# Antibody Fv variants against a Haloferax MarR family transcriptional regulator

The surface this antibody Fv covered on its target, a MarR family transcriptional regulator from Haloferax, took in an N-terminal loop, parts of the helices, and tyrosine-bearing strands near the C-terminus.

Target: MTPEQGGHTPLSPRAKQAFEHLQPIIDEYESGMPVTDARQQLQSADQDPDAVDELLNKGYLYEVEGRVYVT

Starting Fv: VH: QVQLQQSGPRLVRPSQTLSLTCAISGDSIDSSFSFWSWIRQSPSRGLEWLGRTALRFEWTNDYAVSVKSRITVNPDTSRNQFTLQLNSVTPEDTALYYCARLVHDANRPGPSFDYWGQGTLVTVSS VL: QSALTQPASVSGSPGQSITISCTGTSSDAGRSYIVSWYQQHPDKAPKVLLYEATKRPSGVSSRFSGSKSGNTASLTISGLQAEDQADYHCSSFIGGGRWVFGGGTKLTVL

Predicted starting complex, target first:
Amino acid sequence: MTPEQGGHTPLSPRAKQAFEHLQPIIDEYESGMPVTDARQQLQSADQDPDAVDELLNKGYLYEVEGRVYVT
Amino acid sequence: QVQLQQSGPRLVRPSQTLSLTCAISGDSIDSSFSFWSWIRQSPSRGLEWLGRTALRFEWTNDYAVSVKSRITVNPDTSRNQFTLQLNSVTPEDTALYYCARLVHDANRPGPSFDYWGQGTLVTVSS
Amino acid sequence: QSALTQPASVSGSPGQSITISCTGTSSDAGRSYIVSWYQQHPDKAPKVLLYEATKRPSGVSSRFSGSKSGNTASLTISGLQAEDQADYHCSSFIGGGRWVFGGGTKLTVL
Repeated sequence: MTPEQGGHTPLSPRAKQAFEHLQPIIDEYESGMPVTDARQQLQSADQDPDAVDELLNKGYLYEVEGRVYVT
Repeated sequence: QVQLQQSGPRLVRPSQTLSLTCAISGDSIDSSFSFWSWIRQSPSRGLEWLGRTALRFEWTNDYAVSVKSRITVNPDTSRNQFTLQLNSVTPEDTALYYCARLVHDANRPGPSFDYWGQGTLVTVSS
Repeated sequence: QSALTQPASVSGSPGQSITISCTGTSSDAGRSYIVSWYQQHPDKAPKVLLYEATKRPSGVSSRFSGSKSGNTASLTISGLQAEDQADYHCSSFIGGGRWVFGGGTKLTVL
């Protein structure tokens, strides 16, 4: 396994697409992005809002008090 | 069970590169829940987060703005370790250097530096 | 650039409670829900006491508690003991993969 090919917890294609869409948006929030807004962003971009759950479960996002952060 | 063991020179001359190594046992460096970090401590500035490396789609790094032009953090998956390189050091870089694991995992305590190396006091002096 | 402000020192007598503040100066650093607290004895690495401002890892005494309000997170140590004499640090996530630490607080137990 090389460093350039990903880690032990790879994302599905839909979750990778979602992360690439969400990351720059979430990074603009000083106190995290409301999780409901993150799901709505995906839906508005014709993506699966449930991809947020995979991102949380695999440690790409972290949720505290209804807000998500890029880890 | 997780242990971080530091090594590297303790005396570095001005303008040279400071290099330290952190060897990991009890966890894998390529875990997507772990962010392998360097933090230093001095009497005048307290604890300073310097930067980290982590494996996402690829190895990614984030660095403190204050050192971004001089710092590199490199993973070494074959040895399960990571390194700090800080170029062009001055006496202001004299500090106690720590490596630490930052954990982001839904099943563990939330984001925190939960394991630290033993510390390496690096003196930058002629 | 955001910074976290802590008092430089605080003191208390055995059995008392003391509180150490951690305040963000201009951004959401002190308002972040991702704040952690660390205890550091002389010549030792820091040890995490609290995460997410108020939560305690397994093995940390319930004498350590946390709160947050606005830009300020607080660490309270109740039933102060001699071994609580140490340095205490707060840390906050500030976005973009980056973290900051407060300046640290020296607690003296009189």

All structures and binding effects here were computed, not measured. Numbering is sequential along each chain and follows no antibody scheme. Each mutant was built on the current lead, the best design so far, and only improvements were kept.

## Heavy-chain F57L + light-chain I34L

Heavy-chain Phe57 touched target Lys16, while light-chain Ile34 lay against target Tyr62, Val64 and Tyr69. Swapped into the starting design, the two leucines boosted predicted binding and were kept.

Leu34 had the same partners, whereas Leu57 added target Leu11, Phe19 and Tyr60. Leucine may have fitted that hydrophobic patch better, though neither change was tested alone.

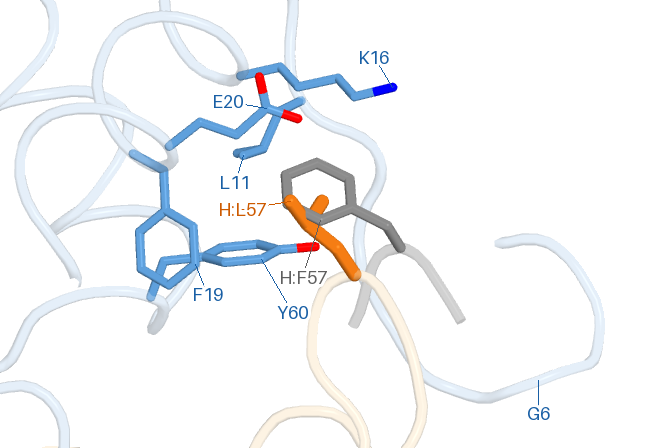
Heavy-chain F57L near target Leu11, Lys16, Phe19 and Tyr60, with the old side chain gray, the new one orange and target residues blue. The close-ups each come from a single predicted structure, whose polar contacts are dashed; the description keeps to bonds found in a majority of the models.

## Light-chain Y33G

Tyr33 in CDR-L1 rested on target Val64, Glu65 and Arg67. It would seem that Y33G left predicted affinity lower. Glycine only grazed Val64 and the binding pose moved, suggesting that the ring had helped seat the light chain.

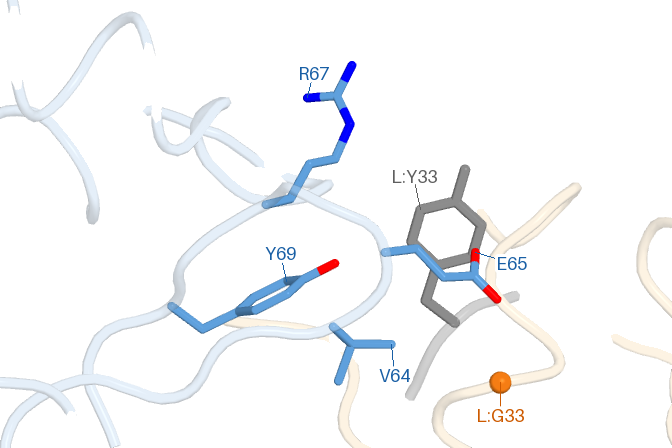
Light-chain Y33G beside target Val64, Glu65 and Arg67.

## Light-chain D28T + G30A

In CDR-L1, Asp28 hydrogen-bonded to target Ser31 and formed a salt bridge with target Arg67, while Gly30 made only glancing contact. Predicted affinity after D28T + G30A was about unchanged. Thr28 met target Glu30 and Ala30 had no lasting partner, so the aspartate's bonds appeared dispensable.

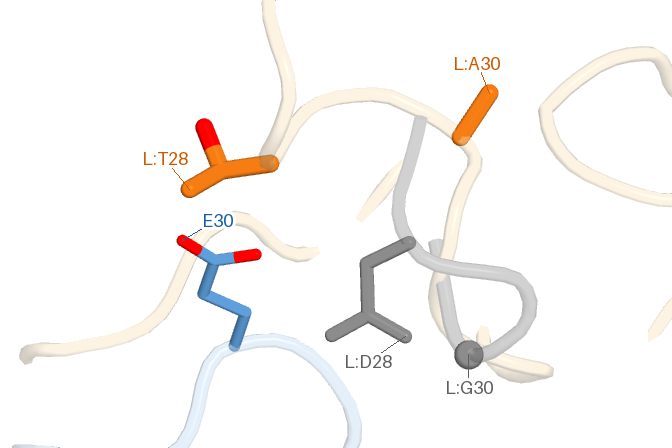
Light-chain D28T + G30A near target Glu30, with the old binder overlaid on the new pose.

## Heavy-chain S32N

Ser32 in CDR-H1 hydrogen-bonded to the backbone of target Gly7. Placed in the current lead, S32N strengthened modelled binding and was carried forward.

Asn32 bonded to target His8 and the backbones of target Thr9 and Lys58. Its longer amide, both donor and acceptor, probably helped by bridging two separate stretches of the target.

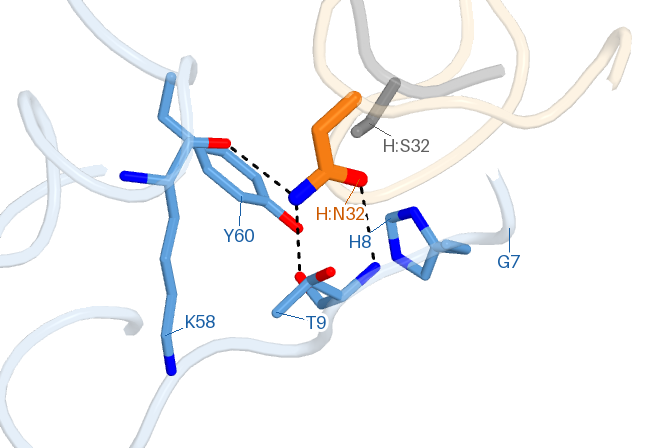
Heavy-chain S32N among target Gly7, His8, Thr9 and Lys58.

## Heavy-chain L57E

Leu57 in CDR-H2 nestled among target Leu11, Lys16, Phe19, Glu20 and Tyr60. L57E appeared to leave computed affinity lower. Glutamate gained a salt bridge to Lys16 and a bond to the Leu11 backbone, but these presumably could not repay the lost hydrophobic packing.

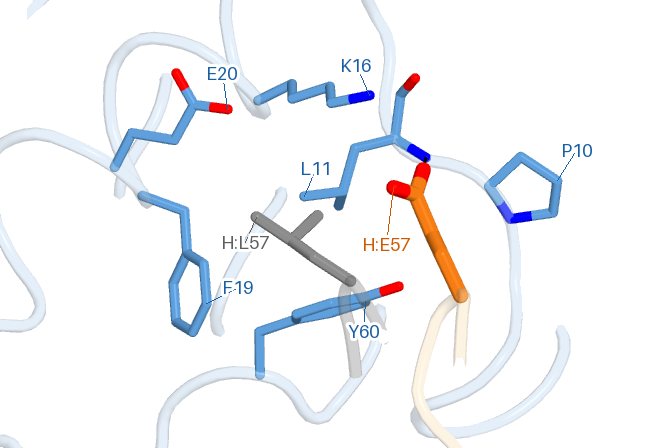
Heavy-chain L57E beside target Leu11, Lys16 and Phe19.

## Heavy-chain L57F + light-chain E52R

Heavy-chain Leu57 occupied that same patch, and light-chain Glu52 in CDR-L2 hydrogen-bonded to target Tyr62 and touched target Val64. Predicted affinity after this pair was greatly reduced.

No reliable pose emerged, so new contacts could not be read. Because the starting design had tolerated Phe57, the charge reversal was the likelier cause, but it was not isolated.

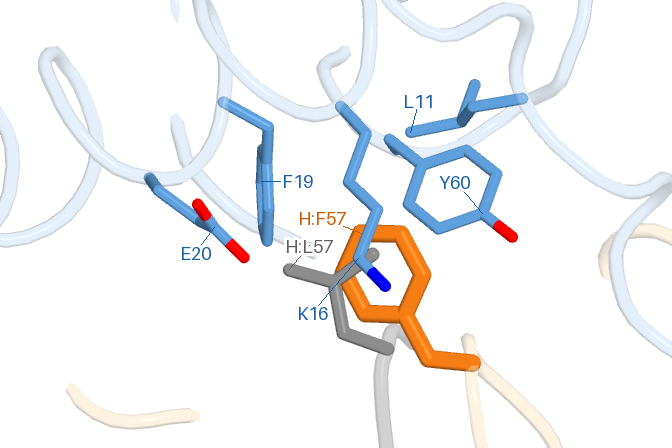
Heavy-chain L57F with target Leu11, Lys16, Phe19 and Tyr60.

## Heavy-chain R56K + D105S

Arg56 in CDR-H2 lay against target Phe19, Tyr60 and Val70, while Asp105 in CDR-H3 brushed target Tyr62. Introduced together, the changes impaired predicted binding.

Ser105 stayed marginal, and Lys56 bonded to the backbone of target Thr71 without arginine's packing. Losing the flat guanidinium group was a plausible, unproven cause.

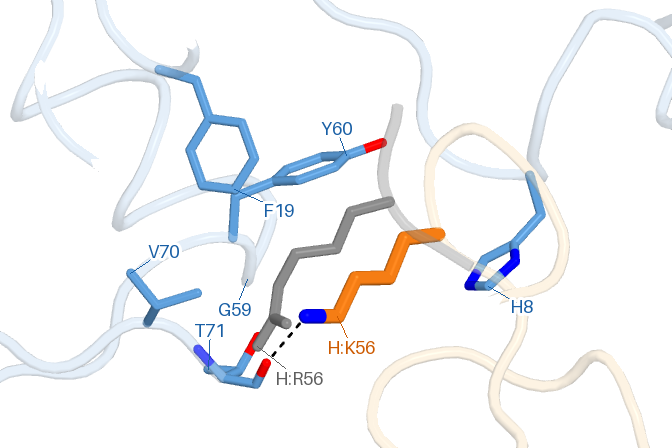
Heavy-chain R56K near target Phe19, Tyr60, Val70 and Thr71.

## Heavy-chain G110Y + light-chain D28R

The backbone of heavy-chain Gly110 in CDR-H3 bonded to target Tyr62, and light-chain Asp28 bonded to target Ser31. The pair seemed to leave modelled affinity far lower.

Tyr110 leaned on Tyr62 without the bond, Arg28 met target Glu30, and the Fv shifted, costing heavy-chain Asn32 some of its earlier bonds. Either bulky replacement could have forced the move.

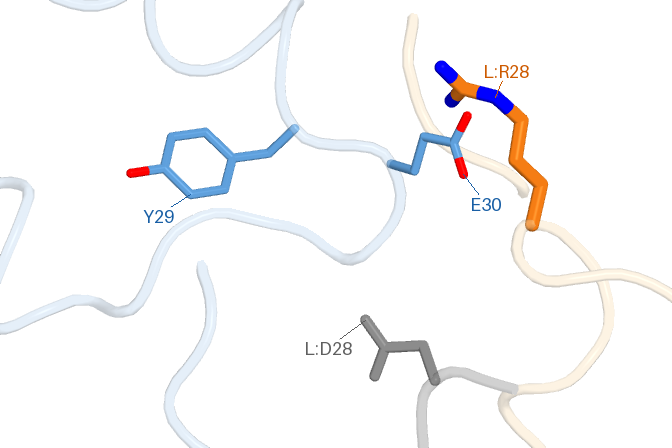
Light-chain D28R near target Tyr29 and Glu30, with the old binder overlaid on the new pose.

## Heavy-chain F33L + light-chain W99H

Heavy-chain Phe33 in CDR-H1 covered target Lys58 and Gly59, while light-chain Trp99 in CDR-L3 just reached target Thr71. Computed affinity afterwards was sharply reduced.

Leu33 scarcely touched those partners, His99 had no stable contact, and heavy-chain Asn32 lost hydrogen bonds. One or both large rings may have braced the surrounding loops.

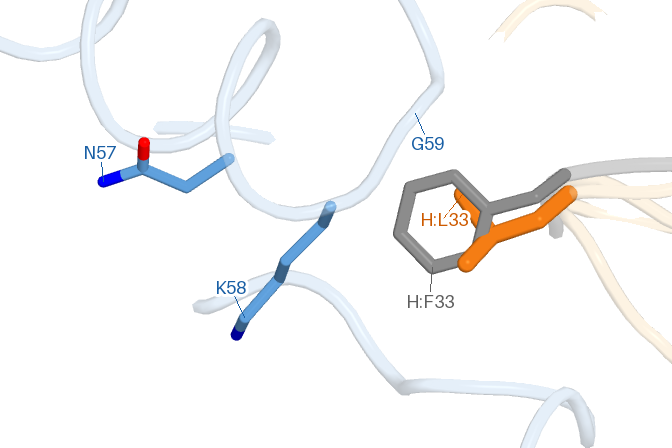
Heavy-chain F33L beside target Asn57, Lys58 and Gly59.

## Heavy-chain A54L

Ala54 in CDR-H2 had no persistent contact with the target. Swapped into the current lead, A54L improved predicted binding and was retained.

Leu54 made no persistent contact either. Small rearrangements occurred elsewhere, including heavy-chain Ala106 meeting target Tyr62, but the contacts did not clearly explain the gain.

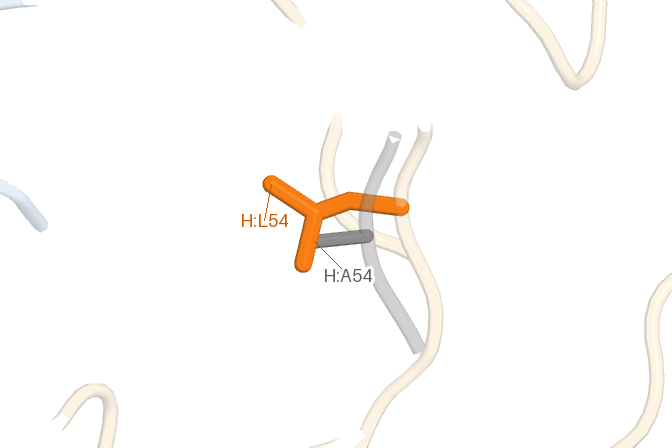
Heavy-chain A54L, with no target residue close enough to draw.

## Light-chain L34V

Leu34 in CDR-L1 sat against target Tyr62, Val64 and Tyr69. It would seem that L34V left expected affinity much lower. Both Val34 and light-chain Glu52 lost their packing against Tyr62, so valine was probably too short to fill this spot.

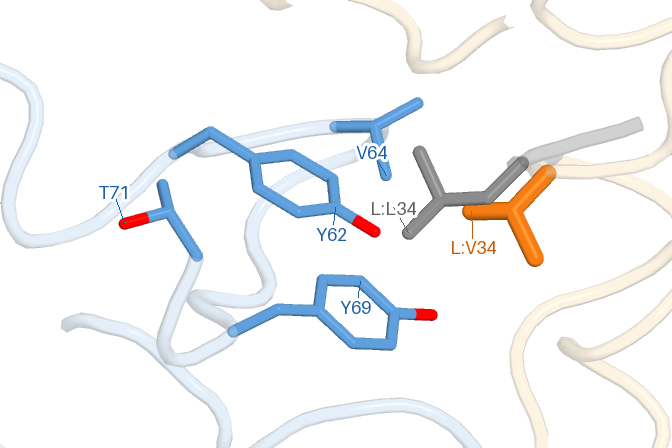
Light-chain L34V facing target Tyr62, Val64 and Tyr69.

## Heavy-chain R108N + light-chain S27A

Heavy-chain Arg108 in CDR-H3 skimmed target Pro3, and light-chain Ser27 in CDR-L1 skimmed target Glu30. Predicted affinity after both changes was essentially the same. Neither replacement held a contact, consistent with both positions being peripheral.

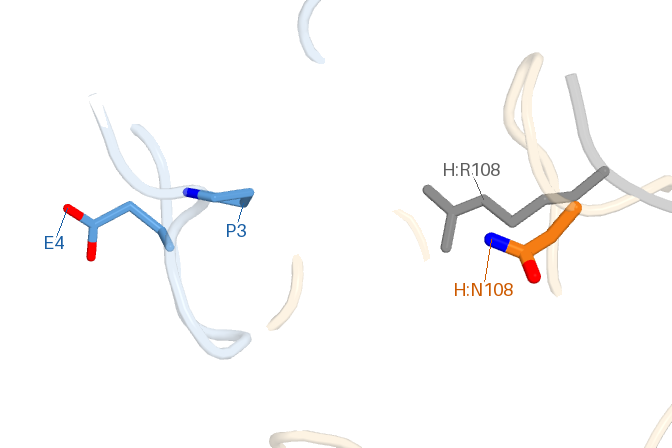
Heavy-chain R108N near target Pro3 and Glu4.

## Heavy-chain F35A + P111M

Phe35 in CDR-H1 touched target Thr71, and Pro111 in CDR-H3 touched target Tyr62. Together the changes boosted computed binding, and this mutant became the current lead.

Ala35 lost contact, but Met111 spanned both Tyr62 and Thr71, and heavy-chain Phe33 gained target Asn57. Flexible methionine may have used space vacated by the ring, so the changes could have been interdependent.

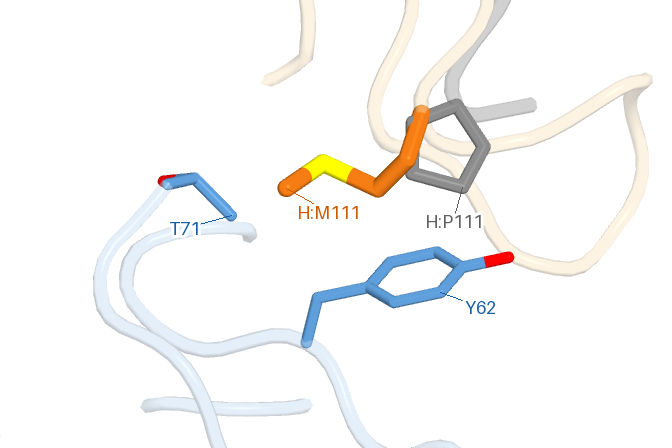
Heavy-chain P111M beside target Tyr62 and Thr71.

## Light-chain S27N

Ser27 had no steady partner in the current lead. S27N apparently left predicted affinity about where it was. Asn27 merely brushed target Glu30, again suggesting a tolerant edge position.

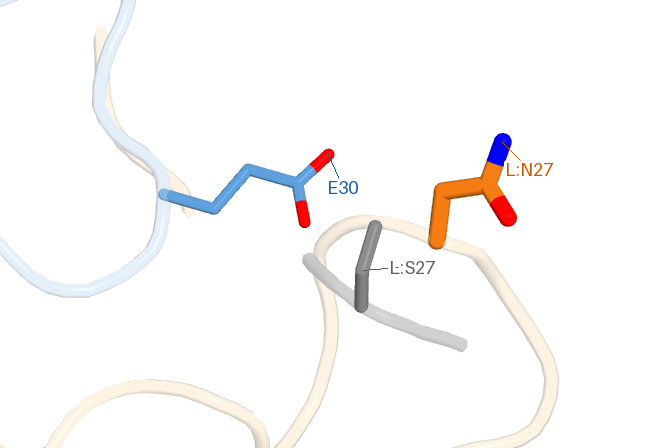
Light-chain S27N near target Glu30.

## Heavy-chain H104N + M111P

In CDR-H3, His104 bonded to the backbone of target Gly59 and, like Met111, touched target Thr71. Modelled affinity after H104N + M111P was reduced.

Asn104 bonded to Thr71 and touched target Tyr62 but gave up Gly59, while Pro111 reached only Tyr62. Either loss could have mattered.

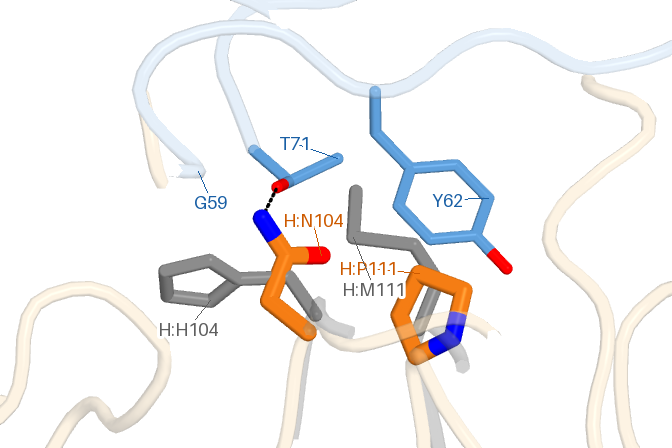
Heavy-chain H104N + M111P with target Gly59, Tyr62 and Thr71.

## Heavy-chain R56Y

Arg56 by then lay on target Tyr60 and hydrogen-bonded to target Thr71 and the target's Gly59 backbone. Put into the current lead, R56Y weakened predicted binding.

Tyr56 packed more widely, adding target Phe19 and Val70, but lost the Gly59 bond. Arginine's charge and bonding geometry seemingly counted for more than extra packing.

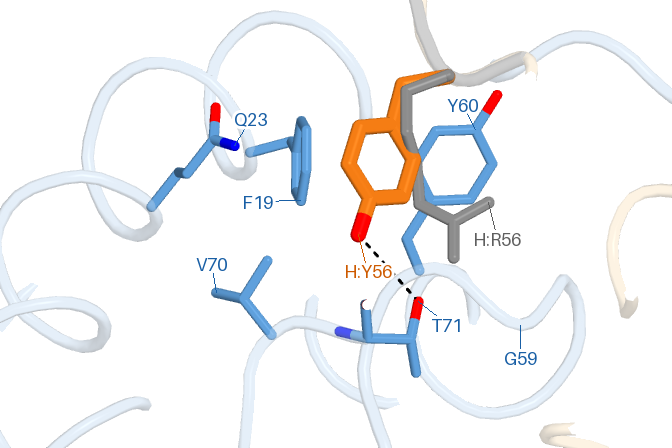
Heavy-chain R56Y among target Phe19, Gly59, Tyr60, Val70 and Thr71.

## Heavy-chain R56L + H104Q

Arg56 and His104 both bonded to the backbone of target Gly59 and contacted target Thr71. It would seem that replacing both left computed affinity lower. Leu56 stayed on target Tyr60 and Gln104 bonded to Thr71, but neither held Gly59, which may explain the decline.

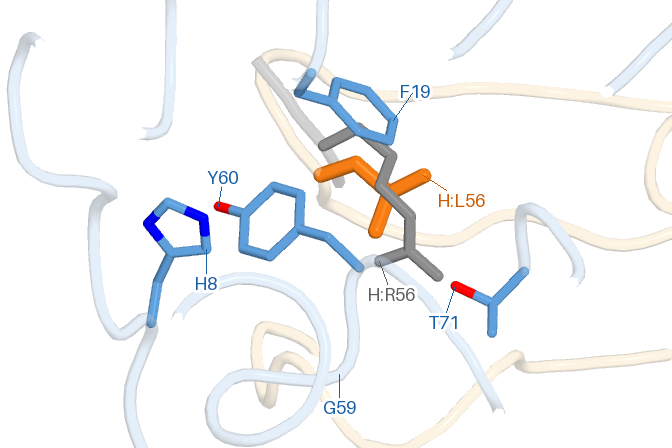
Heavy-chain R56L near target His8, Gly59, Tyr60 and Thr71.

## Heavy-chain S32N + F35A + A54L + F57L + P111M with light-chain I34L

The best design overall carried these changes. Its predicted binding was far better than that of the starting Fv, and its interface was modelled with confidence.

Final Fv: VH: QVQLQQSGPRLVRPSQTLSLTCAISGDSIDSNFSAWSWIRQSPSRGLEWLGRTLLRLEWTNDYAVSVKSRITVNPDTSRNQFTLQLNSVTPEDTALYYCARLVHDANRPGMSFDYWGQGTLVTVSS VL: QSALTQPASVSGSPGQSITISCTGTSSDAGRSYLVSWYQQHPDKAPKVLLYEATKRPSGVSSRFSGSKSGNTASLTISGLQAEDQADYHCSSFIGGGRWVFGGGTKLTVL

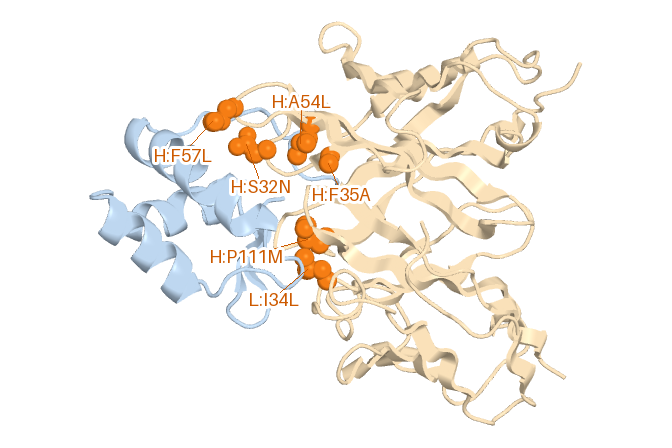
The whole final complex, with the target pale blue, the binder pale orange and side chains that differ from the start as orange spheres.

## What this target wants from a binder

On the heavy chain, the predictions favored an amide at 32 to link target His8, Thr9 and Lys58, and leucine at 57 against target Lys16 and Phe19. Arginine at 56 and histidine at 104 held the target's Gly59 backbone, with an aromatic ring at 33 alongside. Methionine at 111, paired with alanine at 35, covered target Tyr62 and Thr71. Support for 33, 35, 104 and 111 came only from combined changes, and leucine at 54 helped for unclear reasons.

On the light chain, they favored tyrosine at 33, a leucine-sized hydrophobe at 34 and probably glutamate at 52, together covering the target's Tyr62, Val64 and Tyr69 surface. Light-chain positions 27, 28 and 30 tolerated modest changes.

The predictions argued against shrinking light-chain 33 or 34, putting an acid at heavy-chain 57, or replacing heavy-chain Arg56, even when the substitute offered a new salt bridge or broader packing.